Our starting design is a minibinder of 73 residues, with a helix and four strands, set against large ribosomal subunit protein bL25. Every structure and binding outcome we discuss is computed, not measured.

Here is the target: MAVKLNATKREDLTKSATKQIRLSGRVPAVVYGKAKDPKNVSVDSVDLVKTVRDEGRNAIISLQVENSSVDVMLHDYQIDPIKDELLHADFYVVNMSEEMDVNVAVRLDGETKGEKEGGVLQQPFYEILVRAKPNNIPEEIVIDVSDLDVGDSVSVADIKVDGNYEILEDPDTSVASVTPPTTEEDLDTDDVDENAEPELVGAENDSADEESENK

And here is the starting binder: SKLRRFLRELRRSGRHYYRVYRFRDYRGRLGYSVRLRNKYDRYDDDYYLMYFLLYDARRDDFPRIYMNFYRYR

Predicted structure:
């Protein structure tokens, strides 16, 4: 079932015209697929965000362009999170008989044993890239983390695939982990993290370790 | 670095709740993620929009930015 979204064709693709589209509350977008040349459109920003909220990230959208419609999925998007603004959207034409690559939301289920012991649950990825035909795309990938102790992790390889889809992420990639309890200094909310960046360059350590001082 | 500039801009705006998380990947490399939301979210009384940014120190870039809706309480 497809949710309707109105789109306006774009003819002026200059930077100034594109900026005006955003100032008017619309998102510049491209509609593309294997069989057709890309089409440049715009959609109402609020309408697109509400569609994703109400129907899900991978909902099939009936995109109304001029006097015709095409079934698409929101393939990718670009955001400015400070301004709370969608900058661009990529729509991919849905062909129900062909596989496509889409991001699927990852949800962790349960309270970990490690967290009960004061550990910190980390989730570096909130979406995972999946290959499937449109009907086989899972709404979400649920990972039960209740049995994780401090020092345990779940990798992509540990995810059970219970449908006709293929996970395209590196199997060794960590999706969730429980790390040892952190000190209060490690839980900061300021710009102190500049000291945690790579000012400690490993190449300099190599040169410092040249055995010349030996006893 | 882009992370430092992003956090500075975020703080100057004064319009967000945010936290920075440090983590180590499976190779032991240090990574950073930023979680933030607008204090004055105008989408719905029942929901707020949260952004998740993953910082890649090698590229000095945010290759992934996610958004998701969460229910209040």
């Amino acid at each position: 079932m497809a949710v309707k979204l109105n789109a306006t064709k774009r003819e002026d693709l200059t930077k100034s015209a594109t900026k005006q589209i955003r100032l008017s509350g619309r998102v510049p977008a491209v509609v593309y697929g294997k069989a057709k040349d890309p089409k440049n459109v715009s959609v109402d920003s609020v309408d697109l965000v509400k569609t994703v909220r109400d129907e899900g990230r991978n909902a099939i959208i009936s995109l109304q362009v001029e006097n015709s419609s095409v079934d698409v999925m929101l393939h990718d998007y670009q955001i400015d999170p400070i301004k709370d603004e969608l900058l661009h959207a990529d729509f991919y034409v849905v062909n129900m008989s062909e596989e496509m690559d889409v991001n699927v939301a990852v949800r962790l289920d349960g309270e970990t044993k490690g967290e009960k012991e004061g550990g910190v649950l980390q989730q570096p990825f909130y979406e995972i890239l999946v290959r499937a035909k449109p009907n086989n795309i899972p709404e979400e990938i649920v990972i039960d983390v209740s049995d994780l102790d401090v020092g345990d992790s779940v990798s992509v390889a540990d995810i059970k695939v219970d449908g006709n889809y293929e996970i395209l992420e590196d199997p060794d990639t960590s999706v969730a982990s429980v790390t040892p309890p952190t000190t209060e200094e490690d839980l900061d909310t300021d710009d102190v993290d500049e000291n945690a960046e790579p000012e400690l360059v490993g190449a300099e350590n190599d040169s410092a370790d040249e055995e010349s001082e030996n006893k | 670095s882009k992370l430092r500039r992003f956090l500075r801009e975020l703080r100057r705006s004064g319009r967000h709740y945010y936290r920075v998380y440090r983590f180590r990947d499976y190779r032991g490399r240090l990574g950073y993620s930023v979680r933030l939301r607008n204090k004055y979210d105008r989408y719905d009384d029942d929901y707020y929009l949260m952004y998740f940014l993953l910082y890649d120190a090698r590229r000095d870039d945010f290759p992934r930015i996610y958004m998701n809706f969460y229910r209040y309480r």

The binder's helix and H16 rest on target I82, while binder L36, Y51, L53, I65 and M67 cover the neighboring stretch, from target Y77 to D84. Other strand residues meet the target's aromatic pair, F125 and Y126, and binder Y43, D44 and F69 reach a target helix at V49 and R53. We compare each trial with the best design so far, the reference.

## Trial 1: R4K, E9W

Our summary for R4K with E9W is a large predicted setback. Binder R4 has no steady contact, while E9 lies against target I82. A bulky tryptophan may fit poorly there, but the variant has no reliable pose to inspect.

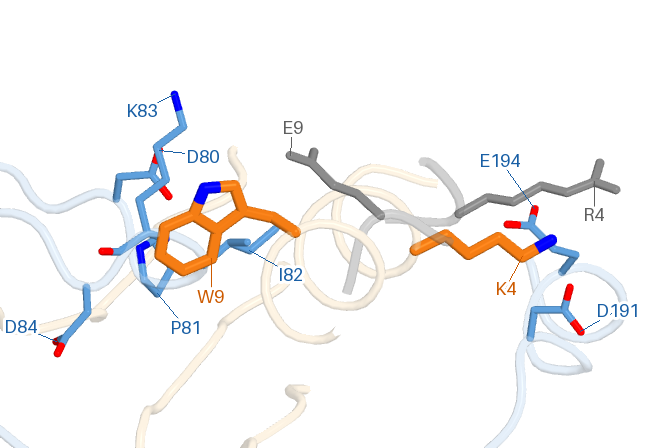
E9W and R4K overlaid on the reference pose near target I82 and E194, with old side chains gray, new ones orange and target residues blue. Here and below, any dashes link polar atoms that lie close in one sampled model; the discussion ignores those that don't recur across predictions.

## Trial 2: Y32F, M67V

Now look at Y32F with M67V, predicted to reduce binding sharply. In the reference, binder Y32 meets target D193, and M67 reaches target Y77 and I79. Losing a hydroxyl or methionine's reach could matter, though the new placement is uncertain.

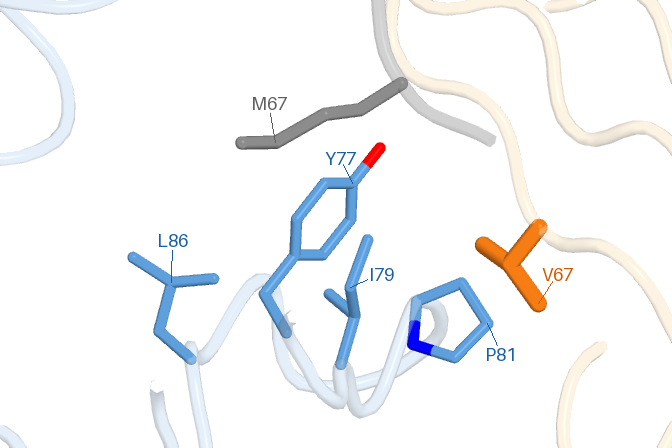
M67V overlaid on the reference pose, beside target Y77 and I79.

## Trial 3: Y32M, Y51G

For Y32M with Y51G, the computed call is far worse. Binder Y51 lies across target I79, P81 and D84, hydrogen bonding to the last. Glycine has no side chain for that job, a plausible cause, although Y32 changes too and no dependable pose emerges.

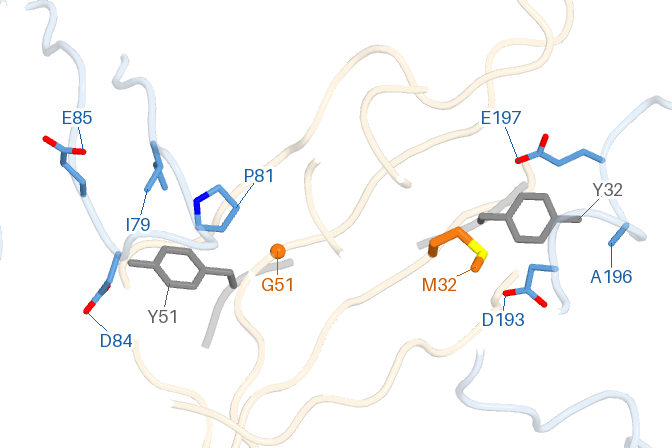
Y51G and Y32M overlaid on the reference pose, with target I79, P81, D84 and D193.

## Trial 4: R4M, R11H, L36I, I65S

Given R4M, R11H, L36I and I65S, the binder is expected to bind much less readily. Neither arginine has a steady partner, but binder L36 and I65 touch target P81 and I79. Small, polar serine may undermine that hydrophobic patch; the pose is too uncertain to tell.

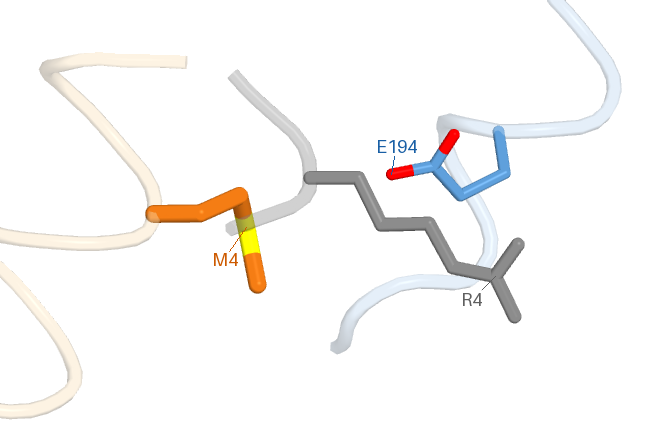
R4M overlaid on the reference pose, with target E194.

## Trial 5: H16Y, Y26R, R35L, R37T

Carrying H16Y, Y26R, R35L and R37T, the binder is predicted to attach less firmly. Its R26 gains a salt bridge to target D172, but L35 cannot keep arginine's hydrogen bond to target Y126. Binder position 16 switches its hydrogen bond from the backbone of target I82 to that of P81, and position 37 remains unengaged. With packing also lost at binder F23 and L36, the new bridge apparently falls short.

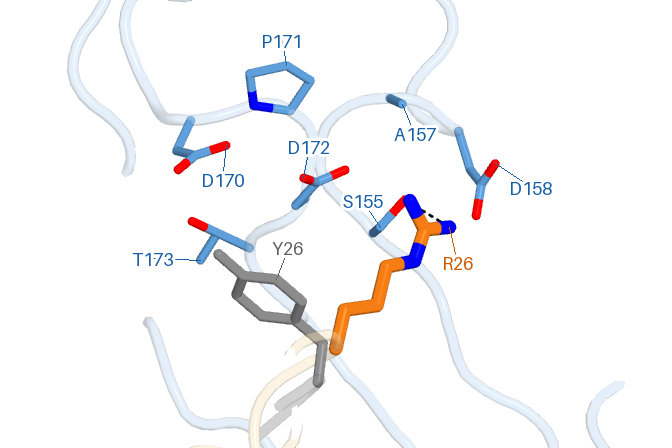
Y26R with target D170, D172 and T173.

## Trial 6: R19E, N38P

In the modelled complex, R19E with N38P enhances affinity, so both carry forward. Proline settles against target D84, which asparagine only grazes, and binder R15 and H16 now hydrogen bond to the target backbone at I82 and P81. Position 19 has no steady contact either way. Proline's rigidity may help seat this region, but we cannot separate the mutations.

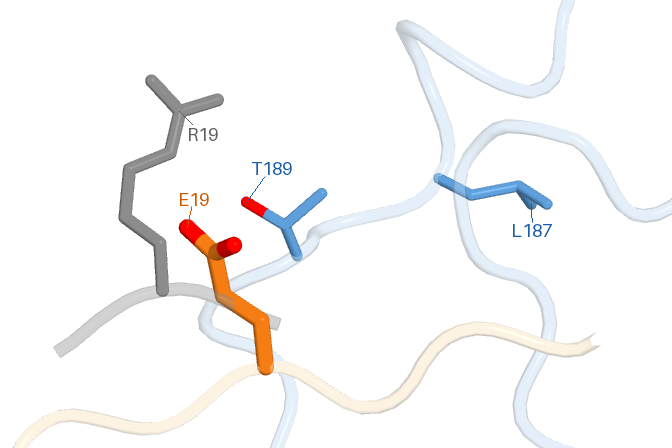
R19E with target L187 and T189.

## Trial 7: L3D, Y43F

L3D with Y43F amounts to a predicted setback. Binder Y43 covers target V46, V49 and K50, whereas phenylalanine, in a shifted pose, only brushes target R53. The hydroxyl may suit this partly polar surface, though aspartate at position 3, without steady target contact, could also disturb the binder's helix.

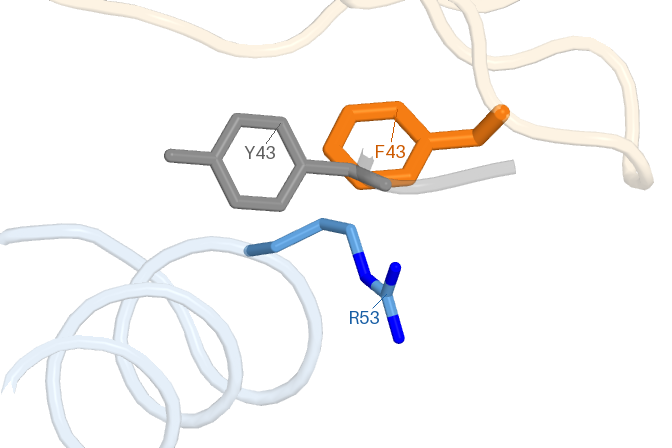
Y43F near target R53, with the old binder overlaid on the new pose.

## Trial 8: L7I, R8K, V20E, D25E

We turn to L7I, R8K, V20E and D25E, predicted to reduce binding greatly. None of these positions holds the target steadily, before or after, yet the binder adopts a different pose. Their contacts do not explain the result.

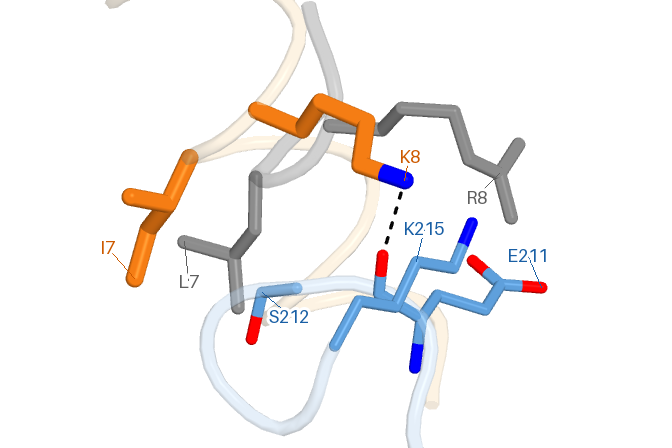
R8K and L7I near target E211, S212 and K215, with the old binder overlaid on the new pose.

## Trial 9: L54F, N68R

For L54F with N68R, the computed call is better, and this becomes the reference. Where leucine touches target F125, phenylalanine meets P124 and Y126. Binder R68 also leans on target Y126, which asparagine hardly reaches, and hydrogen bonds to the backbone of target V106. An aromatic ring and a long arginine plausibly enclose the tyrosine more fully.

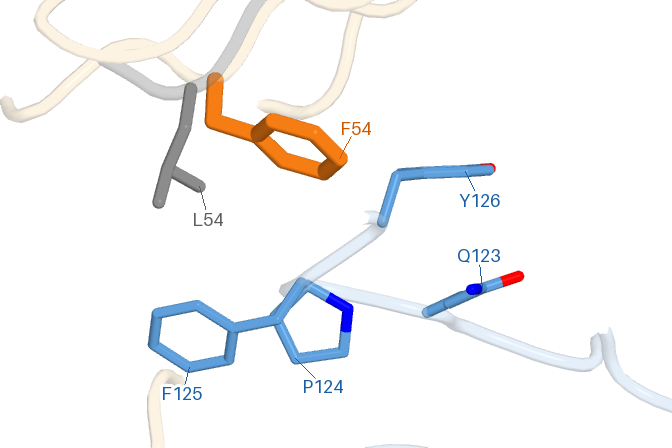
L54F with target Q123, P124, F125 and Y126.

## Trial 10: R11E, R15K

Given R11E and R15K, the binder is expected to bind about as before. Position 11 loses its salt bridge to target D206, and position 15 its light touch on target I82 and K83. New contacts with target D84 and D172 may compensate. We keep the reference.

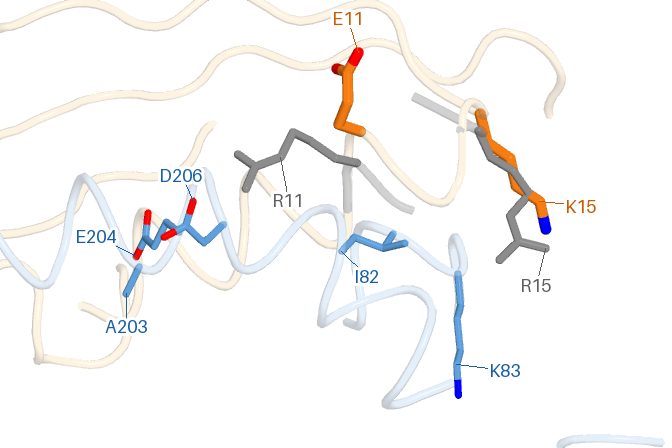
R11E and R15K with target I82, K83 and D206.

## Trial 11: L7Y, V20I, S33D, F52H

Carrying L7Y, V20I, S33D and F52H, the binder is predicted to attach more firmly, and we keep all four. Previously unengaged, position 7 now meets target L200, as does position 20, which leaves target V201 and G202. Binder H52 retains ring contact with target Y126 and adds a hydrogen bond that phenylalanine's ring cannot make. Binder D33 just skims target Q122, while R4 gains a salt bridge to target D206. Any of these could contribute.

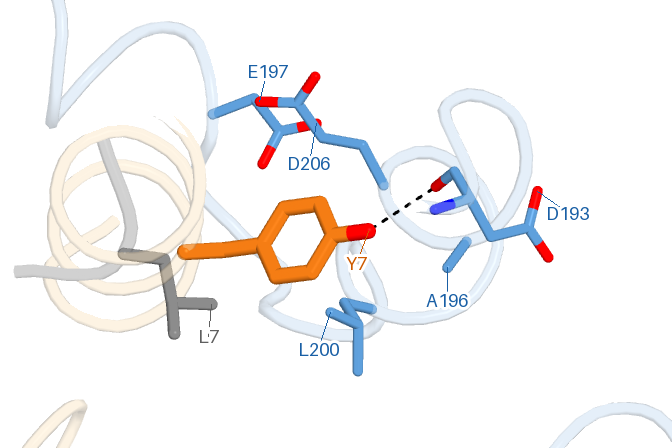
L7Y with target E197, L200 and D206.

## Trial 12: Y66F, Y70W

In the modelled complex, Y66F with Y70W reduces affinity. Binder position 66 still covers target F125, Y126 and E127, and position 70 loses only a marginal touch on Y126. The cost may lie in the shifted pose, which separates binder R4 from target D206 and binder F23 from target P124.

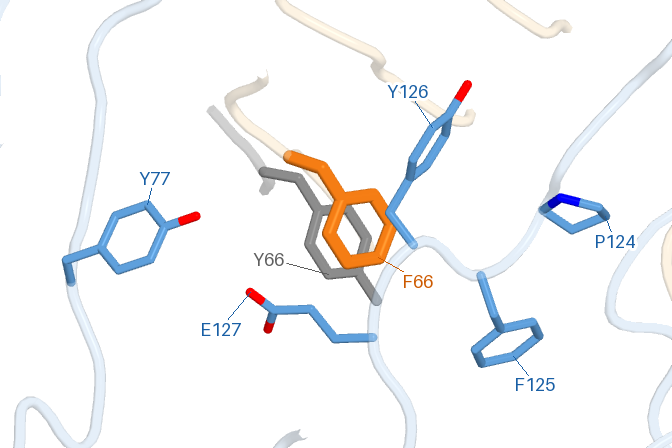
Y66F with target F125, Y126 and E127.

## Trial 13: Y7L, H16Y

Our summary for Y7L with H16Y is a predicted setback. Position 7 trades target L200 for V192. Binder Y16 keeps the hydrogen bond to target P81's backbone but loses histidine's bond to target D84. Both trials containing H16Y fare worse, suggesting that the smaller ring fits better, though neither isolates it.

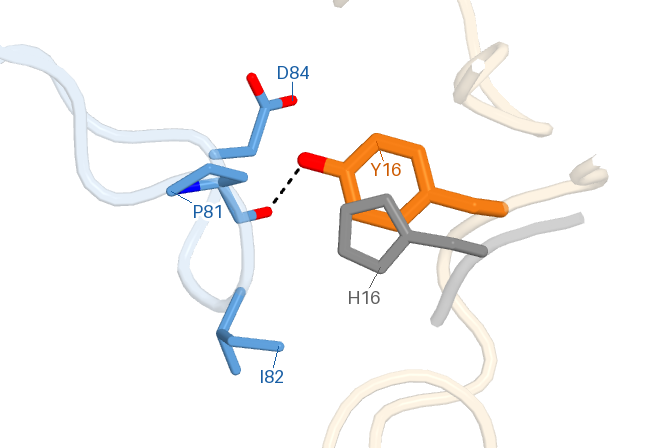
H16Y with target P81, I82 and D84.

## Trial 14: D33K, Y43L

Now consider D33K with Y43L, predicted to reduce binding. Lysine gains packing and a hydrogen bond at target Y126, but leucine reaches only target V49 and K50, missing V46. Binder R4 and Y26 lose contacts too. As in trial 7, tyrosine may span the target helix better than its replacement.

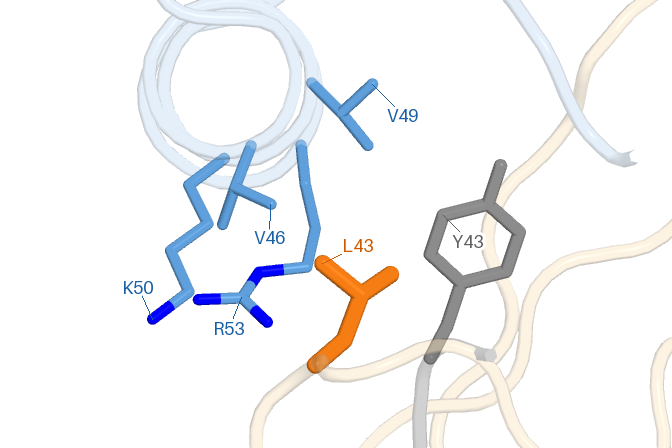
Y43L with target V46, V49, K50 and R53.

## Trial 15: H52R, Y55K

For H52R with Y55K, the computed call is far worse. Binder H52 stacks its packing contact with a hydrogen bond at target Y126, while Y55 has no steady partner. Two long, positive side chains may disrupt that site or the strand itself, but we have no trustworthy pose.

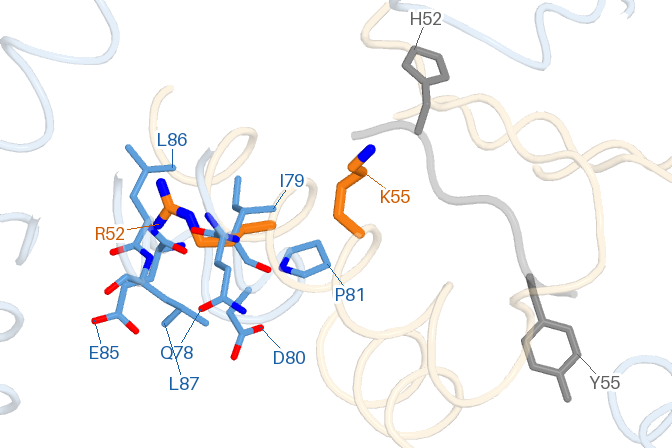
H52R and Y55K overlaid on the reference pose, with target I79, P81 and L86.

## Trial 16: Y17R, Y32W, P38N, Y55V

Given Y17R, Y32W, P38N and Y55V, the binder is expected to bind much less readily. Position 38 swaps packing on target D84 for a hydrogen bond, and the other three make little or no contact before or after. Contacts with target D206 and V46 disappear while others form, so the size of the drop remains unexplained.

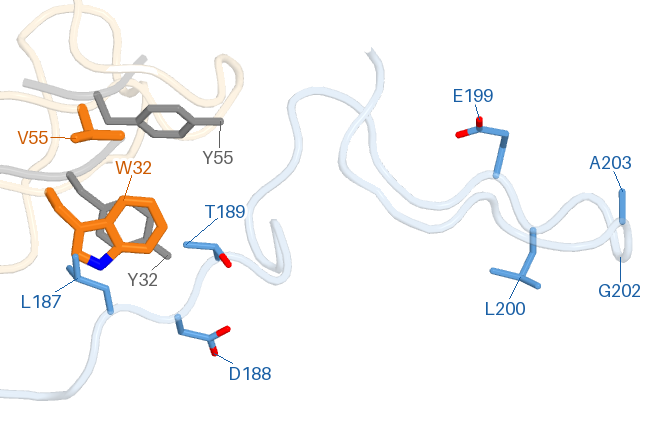
Y32W and Y55V with target L187, L200 and G202.

## Trial 17: I20V, R22A, D44E, Y47E

Carrying I20V, R22A, D44E and Y47E, the binder is predicted to attach less firmly. The salt bridge to target R53 passes from binder position 44 to 47, so the extra acid only relocates it. Position 20 moves from target L200 to P198, and position 22 stays marginal. Lost contacts at binder R4 and F23 may add to the cost.

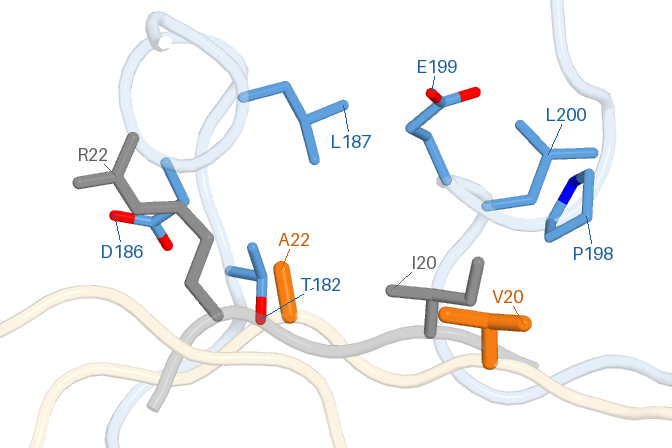
R22A and I20V with target L187, P198 and L200.

## The best design and what the target favors

The best design comes from trial 11 and combines L7Y, R19E, V20I, S33D, N38P, F52H, L54F and N68R. Its predicted binding is far better than the start's, with a confidently modelled interface.

Here is its sequence: SKLRRFYRELRRSGRHYYEIYRFRDYRGRLGYDVRLRPKYDRYDDDYYLMYHLFYDARRDDFPRIYMRFYRYR

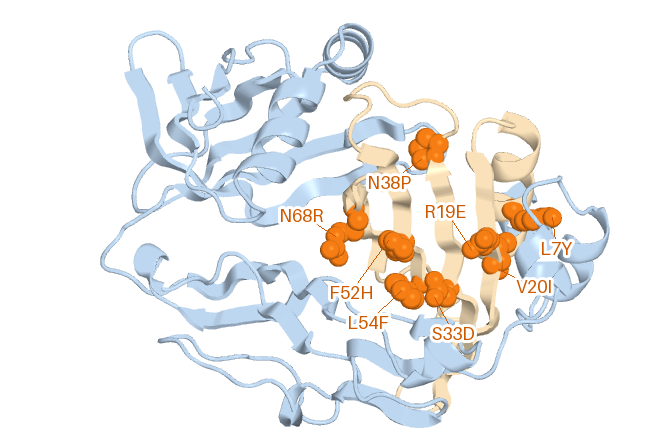
The whole final complex, target pale blue and binder pale orange, with side chains that differ from the start as orange spheres.

So what does this target want? Around target I79 to D84, the predictions favor hydrophobic cover from binder F6, L36, P38, L53, I65 and M67, with hydrogen bonds from H16 and Y51. Around target P124 to Y126, they favor rings and long side chains: binder H52, F54, Y66, R64 and R68. At the target helix, they favor aromatic binder residues Y43 and F69, plus an acid, D44, facing target R53. Binder Y7 and I20 add bulk against target L200, and binder R4 offers a positive charge to target D206.

Because the mutations come in groups, each individual preference is an inference. Still, the predictions argue against shrinking binder Y51, I65 or M67, replacing Y43, or exchanging either interface histidine for something larger. They also warn us against assuming that a new salt bridge repays lost packing, or that a residue without target contacts is free to change.